Researcher: The binder covers a short helical stretch and the adjoining loop on a DUF7662 domain-containing protein from Caulobacteraceae.

The target sequence is MAKYDPLRDYLRKQKSEELELSFVEMERKIGYMLPKSAGQPQWWANTTDPATTHVQRKAWGDAGFDAFLIAGADRVRFKRIQSTRSAP

The starting 71-residue minibinder is MDELLEEIERLIKSVKSPRGKEILKMIIRIYERALAELDEDDPDFDYTEAEIREYIRRRLDAFIEEFMEKQ

Folding the sequences together gives this model.
């Protein structure tokens, strides 16, 4: 029941390696206004440190994506986290 | 009572597109939830009532430009 679960579910259904969503599109998916701090790049940080991971990071991170704010455009680019194969 | 909400409700009745109606219903939901978050004094929610109305107005104006004022 987390606020951002609808974004996670949407991203899990995507097949492309990357996509963009506007703030408007994301709001429509989650049903909430984004906080003012979503306009700052640090709100979209992709850190995996359990001590500092933001709750919203779990939405795109659990779906297998990193997020990158497109400054000045109220858009975010999501890129699928590349898996690093164990060596042959 | 709420002039912005009444405007959105009128648009829902006039819009023919099911997708357009869905978008407008979601805008209503977002507006109502923002007002509830304001009442709950959520520390992550730092909008004023005036800022909420301006935000929703911008979303509604963008919808109107996209779906209703096409040339």
């Amino acid at each position: 029941m987390a606020k951002y679960d609808p974004l996670r579910d949407y991203l899990r259904k995507q097949k492309s390696e990357e996509l963009e969503l506007s703030f408007v599109e994301m709001e429509r998916k989650i049903g909430y206004m984004l906080p003012k701090s979503a306009g700052q790049p640090q709100w979209w940080a992709n850190t995996t440190d359990p001590a500092t991971t933001h709750v919203q990071r779990k939405a795109w991170g659990d779906a297998g994506f990193d997020a990158f704010l497109i400054a000045g455009a109220d858009r975010v680019r999501f890129k699928r986290i590349q898996s690093t194969r164990s060596a042959p | 009572m709420d002039e912005l909400l009444e405007e959105i409700e009128r648009l829902i009745k006039s819009v023919k597109s099911p997708r357009g109606k869905e978008i407008l219903k979601m805008i209503i939901r977002i507006y109502e939830r923002a007002l509830a978050e304001l009442d709950e004094d959520d520390p992550d929610f730092d909008y004023t009532e005036a800022e909420i109305r301006e935000y929703i107005r911008r979303r509604l104006d963008a919808f109107i430009e996209e779906f209703m004022e096409k040339q």

What does that surface offer?

Modeller: The target's Gly31, Tyr32, Met33, Leu34 and Pro35 offer backbone groups and nonpolar surface. Around them lie its Val24 and charged Lys3, Glu27, Arg28 and Lys36. All structures and outcomes here come from prediction, not measurement.

Researcher: Each trial alters the parent sequence, meaning the best binder so far. What does R33M/Y47E/I52Y do?

Modeller: It underperforms badly in silico, with no reliable placement on the target. In the parent sequence, Arg33 and Tyr47 hydrogen-bond to the target's backbone, while Tyr47 and Ile52 rest against target Met33. The substitutions may disrupt both kinds of contact.

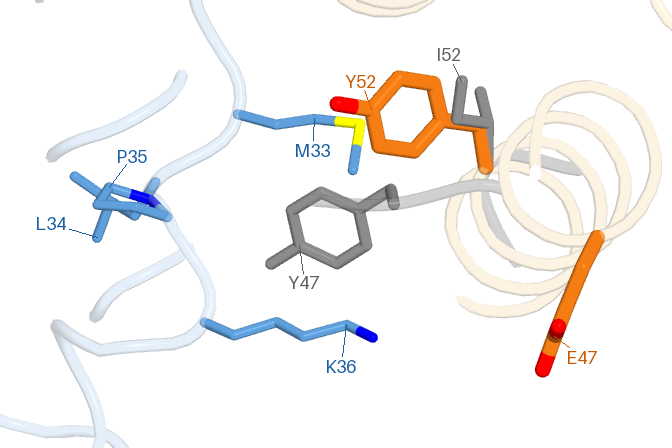
Y47E and I52Y are overlaid on the earlier pose near target Met33 to Lys36, with old side chains gray, new ones orange and target residues blue. Only one of the repeated predictions is pictured each time, with dashes for its possible hydrogen bonds; only those that persist from model to model count as bonds in the text.

Researcher: And I30W/E37D/R59E?

Modeller: By the model, binding is far less likely, and the new contacts are uncertain. Binder Ile30, on helix 2, sits against target Glu27 and Gly31 to Met33, where tryptophan may not fit. R59E turns a salt-bridge partner of target Glu27 into a like charge.

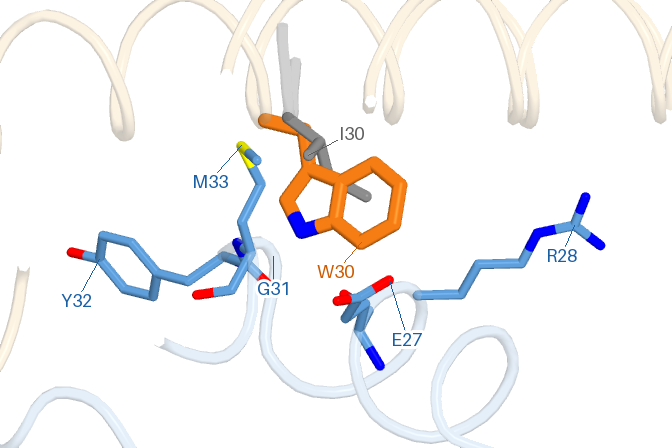
I30W is shown with target Glu27, Arg28 and Gly31 to Met33.

Researcher: What about A34F/Y55F?

Modeller: Affinity is expected to fall sharply, and no dependable complex emerges. Binder Ala34 touches target Met33, so a ring could crowd it. Y55F removes the hydroxyl that bonds to target Glu27. Either could be responsible.

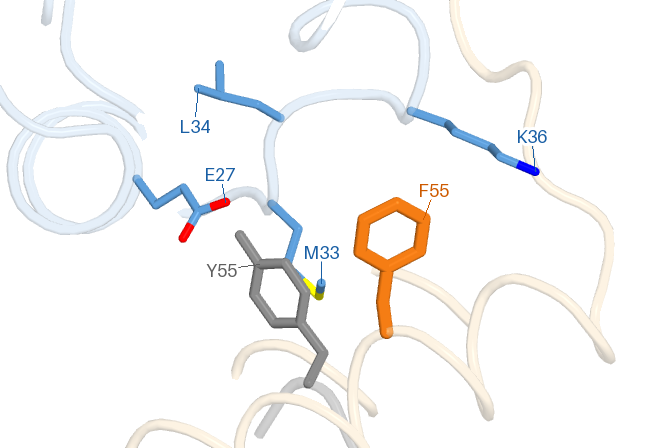
Y55F appears beside target Glu27 and Met33.

Researcher: How does M26Q/R33W/Y47V fare?

Modeller: It greatly underperforms in silico, leaving its position unresolved. Binder Met26 and Arg33 lie against target Arg28 and Tyr32 respectively, while binder Tyr47 reaches from its loop across target Met33 to Lys36. Valine probably cannot span that stretch.

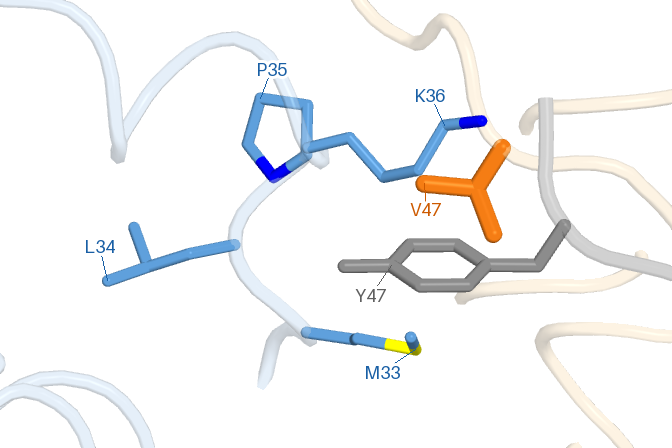
Y47V is drawn with target Met33 to Lys36.

Researcher: And I23A/R33N?

Modeller: This outperforms the start in silico and becomes the parent sequence. Binder Asn33 keeps the hydrogen bond to target Gly31's backbone and the contact with target Tyr32, although I23A gives up packing against target Arg28. Binder Arg19 no longer sits near that arginine, plausibly easing repulsion, and binder Asp46 gains a hydrogen bond to target Lys36's backbone.

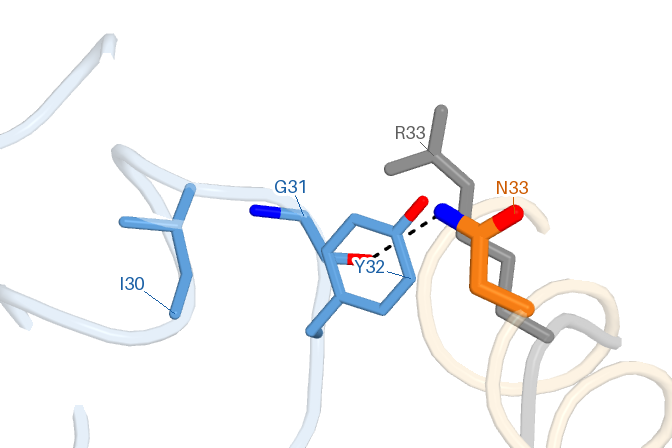
R33N is shown beside target Ile30, Gly31 and Tyr32.

Researcher: What comes of M26E/I30V/R59V?

Modeller: It is expected to enhance affinity, so all three substitutions carry forward. Binder Glu26 lies against target Arg28 as methionine does, but adds a salt bridge, and binder Ile27 now touches that arginine too. I30V trades contact with target Glu27 for Tyr32 and Met33, keeping Gly31. Binder Val59 preserves contact with target Val24. The charge pair and revised fit may both help.

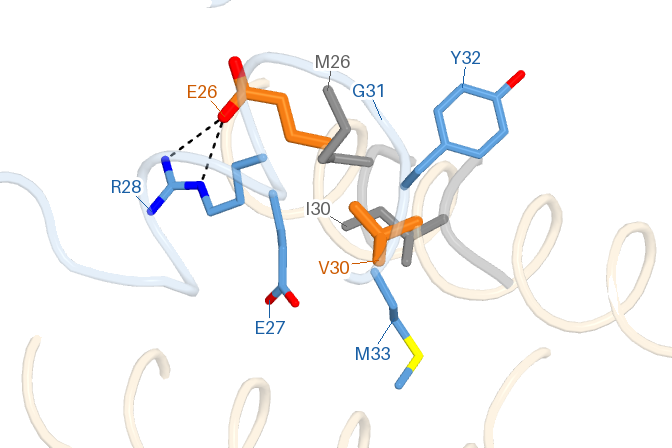
I30V and M26E appear with target Glu27, Arg28 and Gly31 to Met33.

Researcher: Next, E37Y/Y55L?

Modeller: That is much less likely to bind, by the model. E37Y still touches target Lys3 and Tyr32 but loses the salt bridge to the lysine. Y55L retains target Met33 but loses the hydrogen bond and packing with target Glu27. Nonpolar contact apparently cannot replace these polar links.

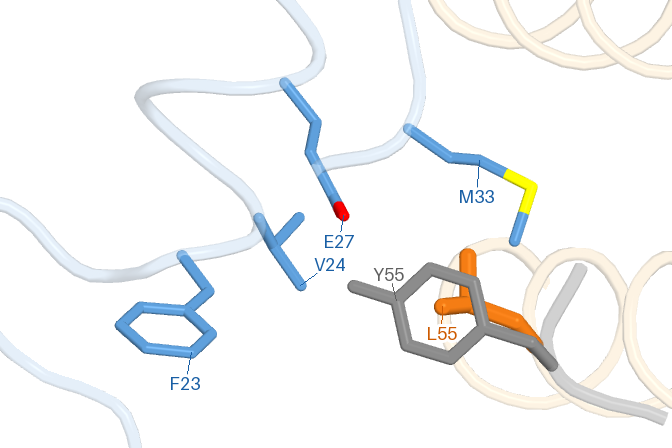
Y55L is drawn near target Val24, Glu27 and Met33.

Researcher: And E26F/D44N/V59I?

Modeller: A large drop in affinity is expected. Binder Phe26 touches target Arg28 but cannot pair with its charge. The binder's Ile59, Ile27 and Val30 also lose contact with target Val24, Arg28 and Tyr32 respectively. Binder position 44 only grazes target Pro35 either way.

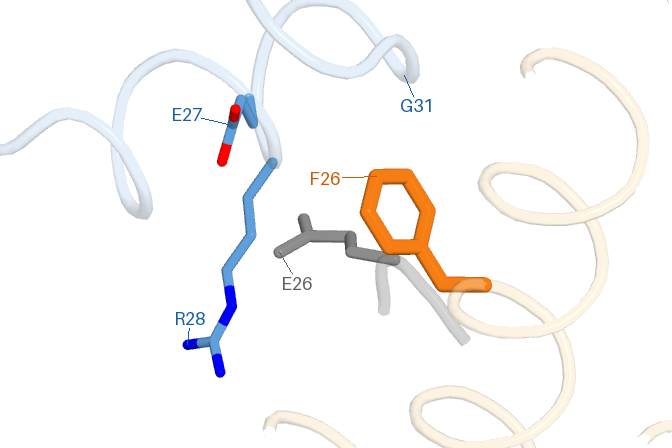
E26F is shown with target Glu27, Arg28 and Gly31.

Researcher: What about R29L/V30S/E37F?

Modeller: It underperforms heavily in silico and cannot be placed reliably. Binder Arg29 is peripheral, so likelier causes are polar serine replacing Val30 against the target's loop, and phenylalanine removing the charge paired with target Lys3.

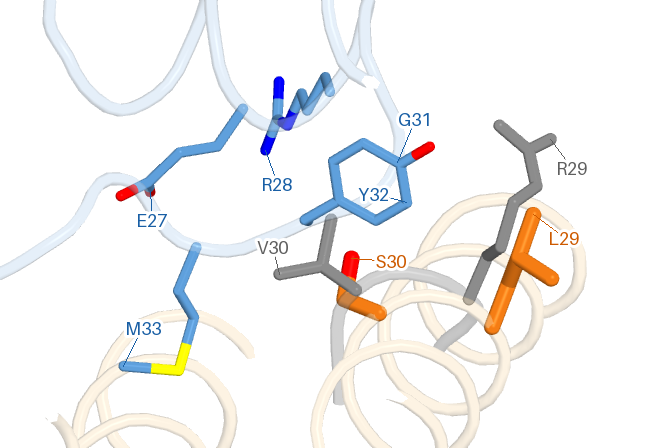
V30S and R29L appear near target Arg28 and Gly31 to Met33.

Researcher: How about A23E/R29K/Y47F?

Modeller: The model makes binding far less likely. Binder Glu23 gains a salt bridge to target Arg28, and binder Lys29 settles against target Gly31. However, Y47F keeps its packing while losing hydrogen bonds to the backbone of target Leu34 and Lys36. The missing hydroxyl may outweigh those gains.

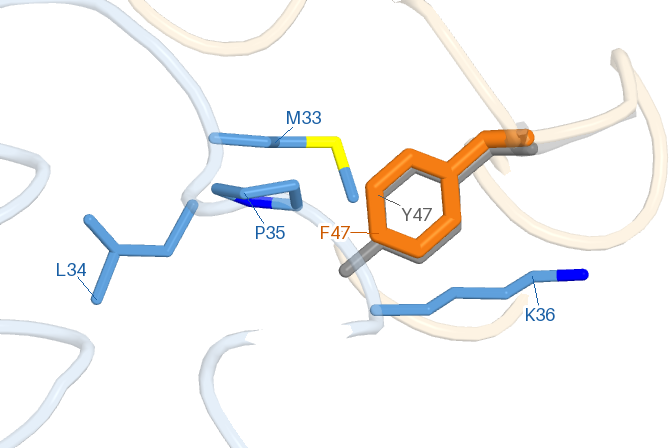
Y47F is drawn beside target Met33 to Lys36.

Researcher: And E26M/E37Q/D44E?

Modeller: This is expected to reduce affinity greatly. The first two substitutions remove the salt bridges to target Arg28 and Lys3, and binder Ile27 loses its target contact. Binder Glu44 stays marginal. Glutamine resembles glutamate in size yet scarcely reaches target Lys3 or Tyr32, suggesting that charge matters.

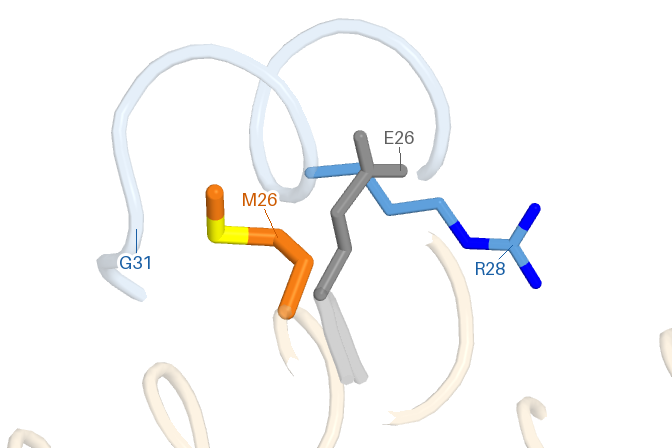
E26M is shown with target Arg28 and Gly31.

Researcher: What does A34L/E37I/D46L give?

Modeller: It underperforms by a wide margin in silico, without a trustworthy arrangement. Binder Leu34 may crowd target Met33, and binder Ile37 cannot form a salt bridge with target Lys3. D46L also changes a residue that holds target Lys36.

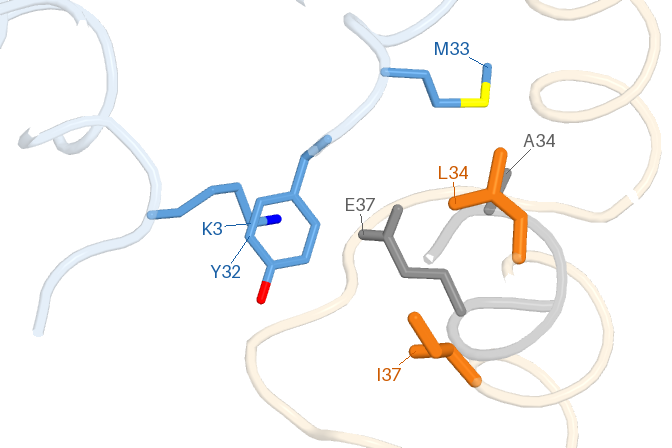
E37I and A34L appear with target Lys3, Tyr32 and Met33.

Researcher: And E22R/A34G?

Modeller: Predicted binding is about unchanged, so the parent sequence stays. Binder position 22 has no lasting target contact either way. A34G loses target Met33 and binder Tyr47 loses packing with target Leu34, while binder Arg29 gains target Gly31. The alanine's contact seems dispensable here.

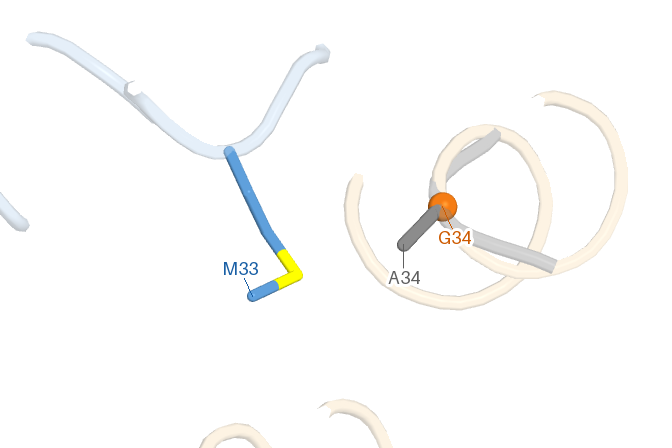
A34G is drawn beside target Met33.

Researcher: What about I27P/E37K/Y55S?

Modeller: Binding becomes much less likely, by the model, with no clear docking. Proline may distort the binder's helix 2, E37K replaces target Lys3's partner with a like charge, and Y55S removes the ring lying against target Glu27 and Met33.

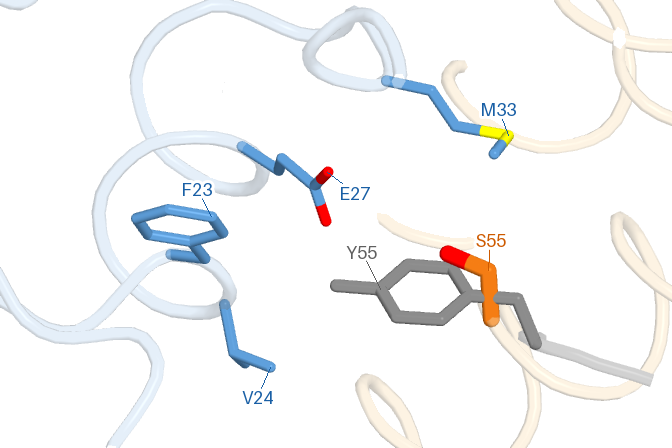
Y55S is shown near target Val24, Glu27 and Met33.

Researcher: How does E26D/V30Q/E37F do?

Modeller: Expected affinity falls steeply, and the new contacts are unresolved. Binder Asp26 may be too short for target Arg28, V30Q makes a nonpolar contact residue polar, and E37F again removes target Lys3's partner.

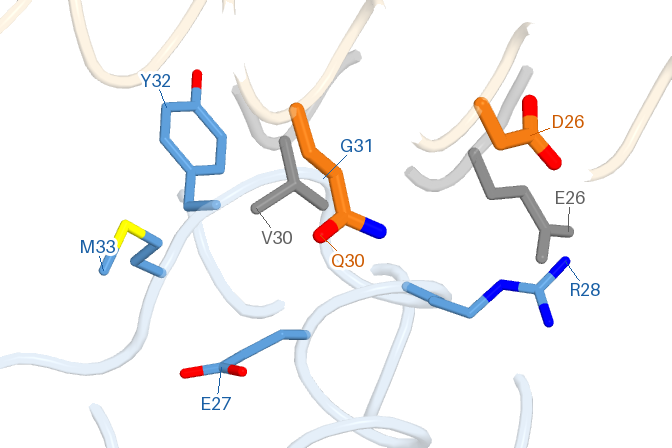
V30Q and E26D appear with target Arg28 and Gly31 to Met33.

Researcher: And E26D/V30T/D46H?

Modeller: It strongly underperforms in silico, lacking a credible pose even with binder Glu37 intact. Threonine matches valine's shape, but its hydroxyl may suit target Tyr32 and Met33 poorly. Altering the partners of target Arg28 and Lys36 could equally contribute.

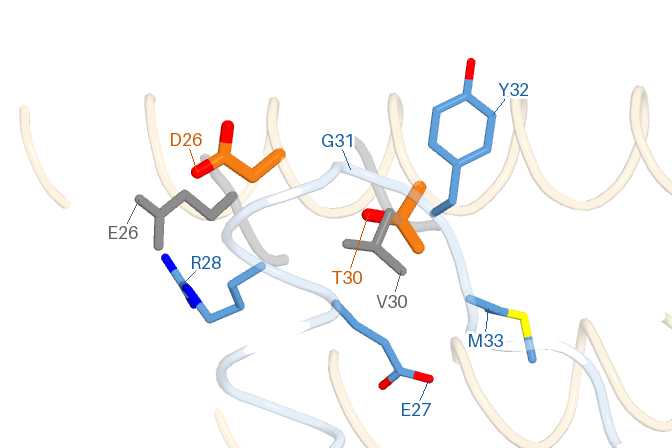
V30T and E26D are drawn with target Arg28 and Gly31 to Met33.

Researcher: What about L24F/E40A/E65A?

Modeller: It is more likely to bind, by the model, and becomes the parent sequence. None of these positions steadily touches the target, before or after. Binder Phe63 gains contact with target Val24, while binder Ile27 loses target Arg28. The helices may shift, but the contacts do not clearly explain the gain.

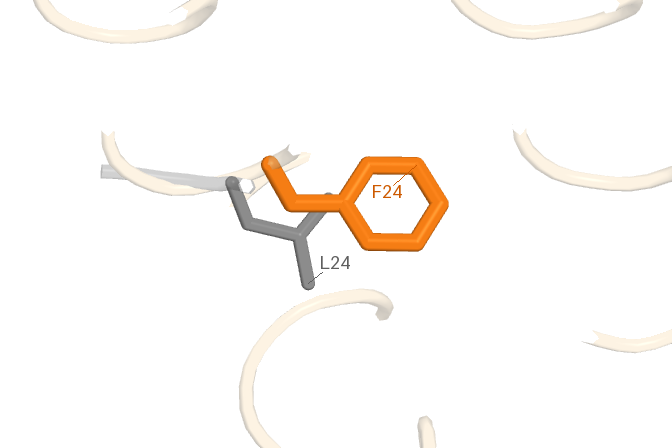
L24F is shown with no target residue close enough to draw.

Researcher: Which design is best overall?

Modeller: That one, which far outperforms the start in silico and has a confidently predicted interface. It carries I23A/L24F/M26E/I30V/R33N/E40A/R59V/E65A.

Its sequence is MDELLEEIERLIKSVKSPRGKEAFKEIIRVYENALAELDADDPDFDYTEAEIREYIRRVLDAFIAEFMEKQ

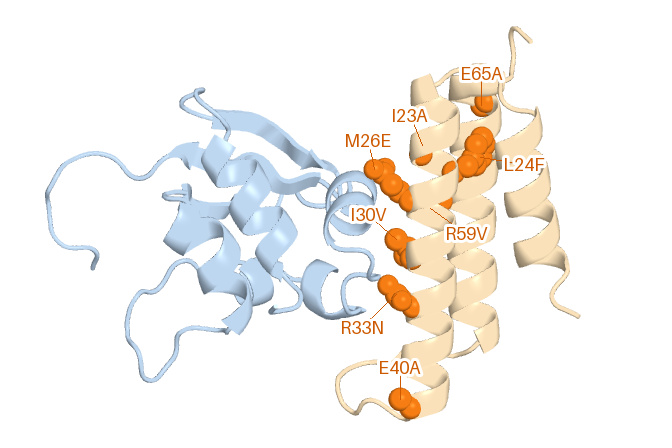
The final complex shows the target in pale blue and the binder in pale orange, with side chains that differ from the start as orange spheres.

Researcher: So what does this target want from a binder?

Modeller: The predictions favor compact nonpolar residues around target Met33, supplied by binder Val30, Ala34 and Ile52, with binder Val59 and Phe63 covering target Val24. They favor glutamates at binder positions 26, 37 and 51, pairing with target Arg28, Lys3 and Lys36, although position 51 is never varied. Hydrogen bonds complete the interface: binder Asn33 to target Gly31's backbone, binder Tyr47 to the backbone of target Leu34 and Lys36, binder Asp46 to target Lys36, and binder Tyr55 to target Glu27.

On the binder, the predictions argue against losing either tyrosine's hydroxyl, shortening or neutralizing Glu26 or Glu37, adding bulk at position 34, or placing polar or very large residues at position 30. Since every trial combines substitutions, these preferences remain inferences.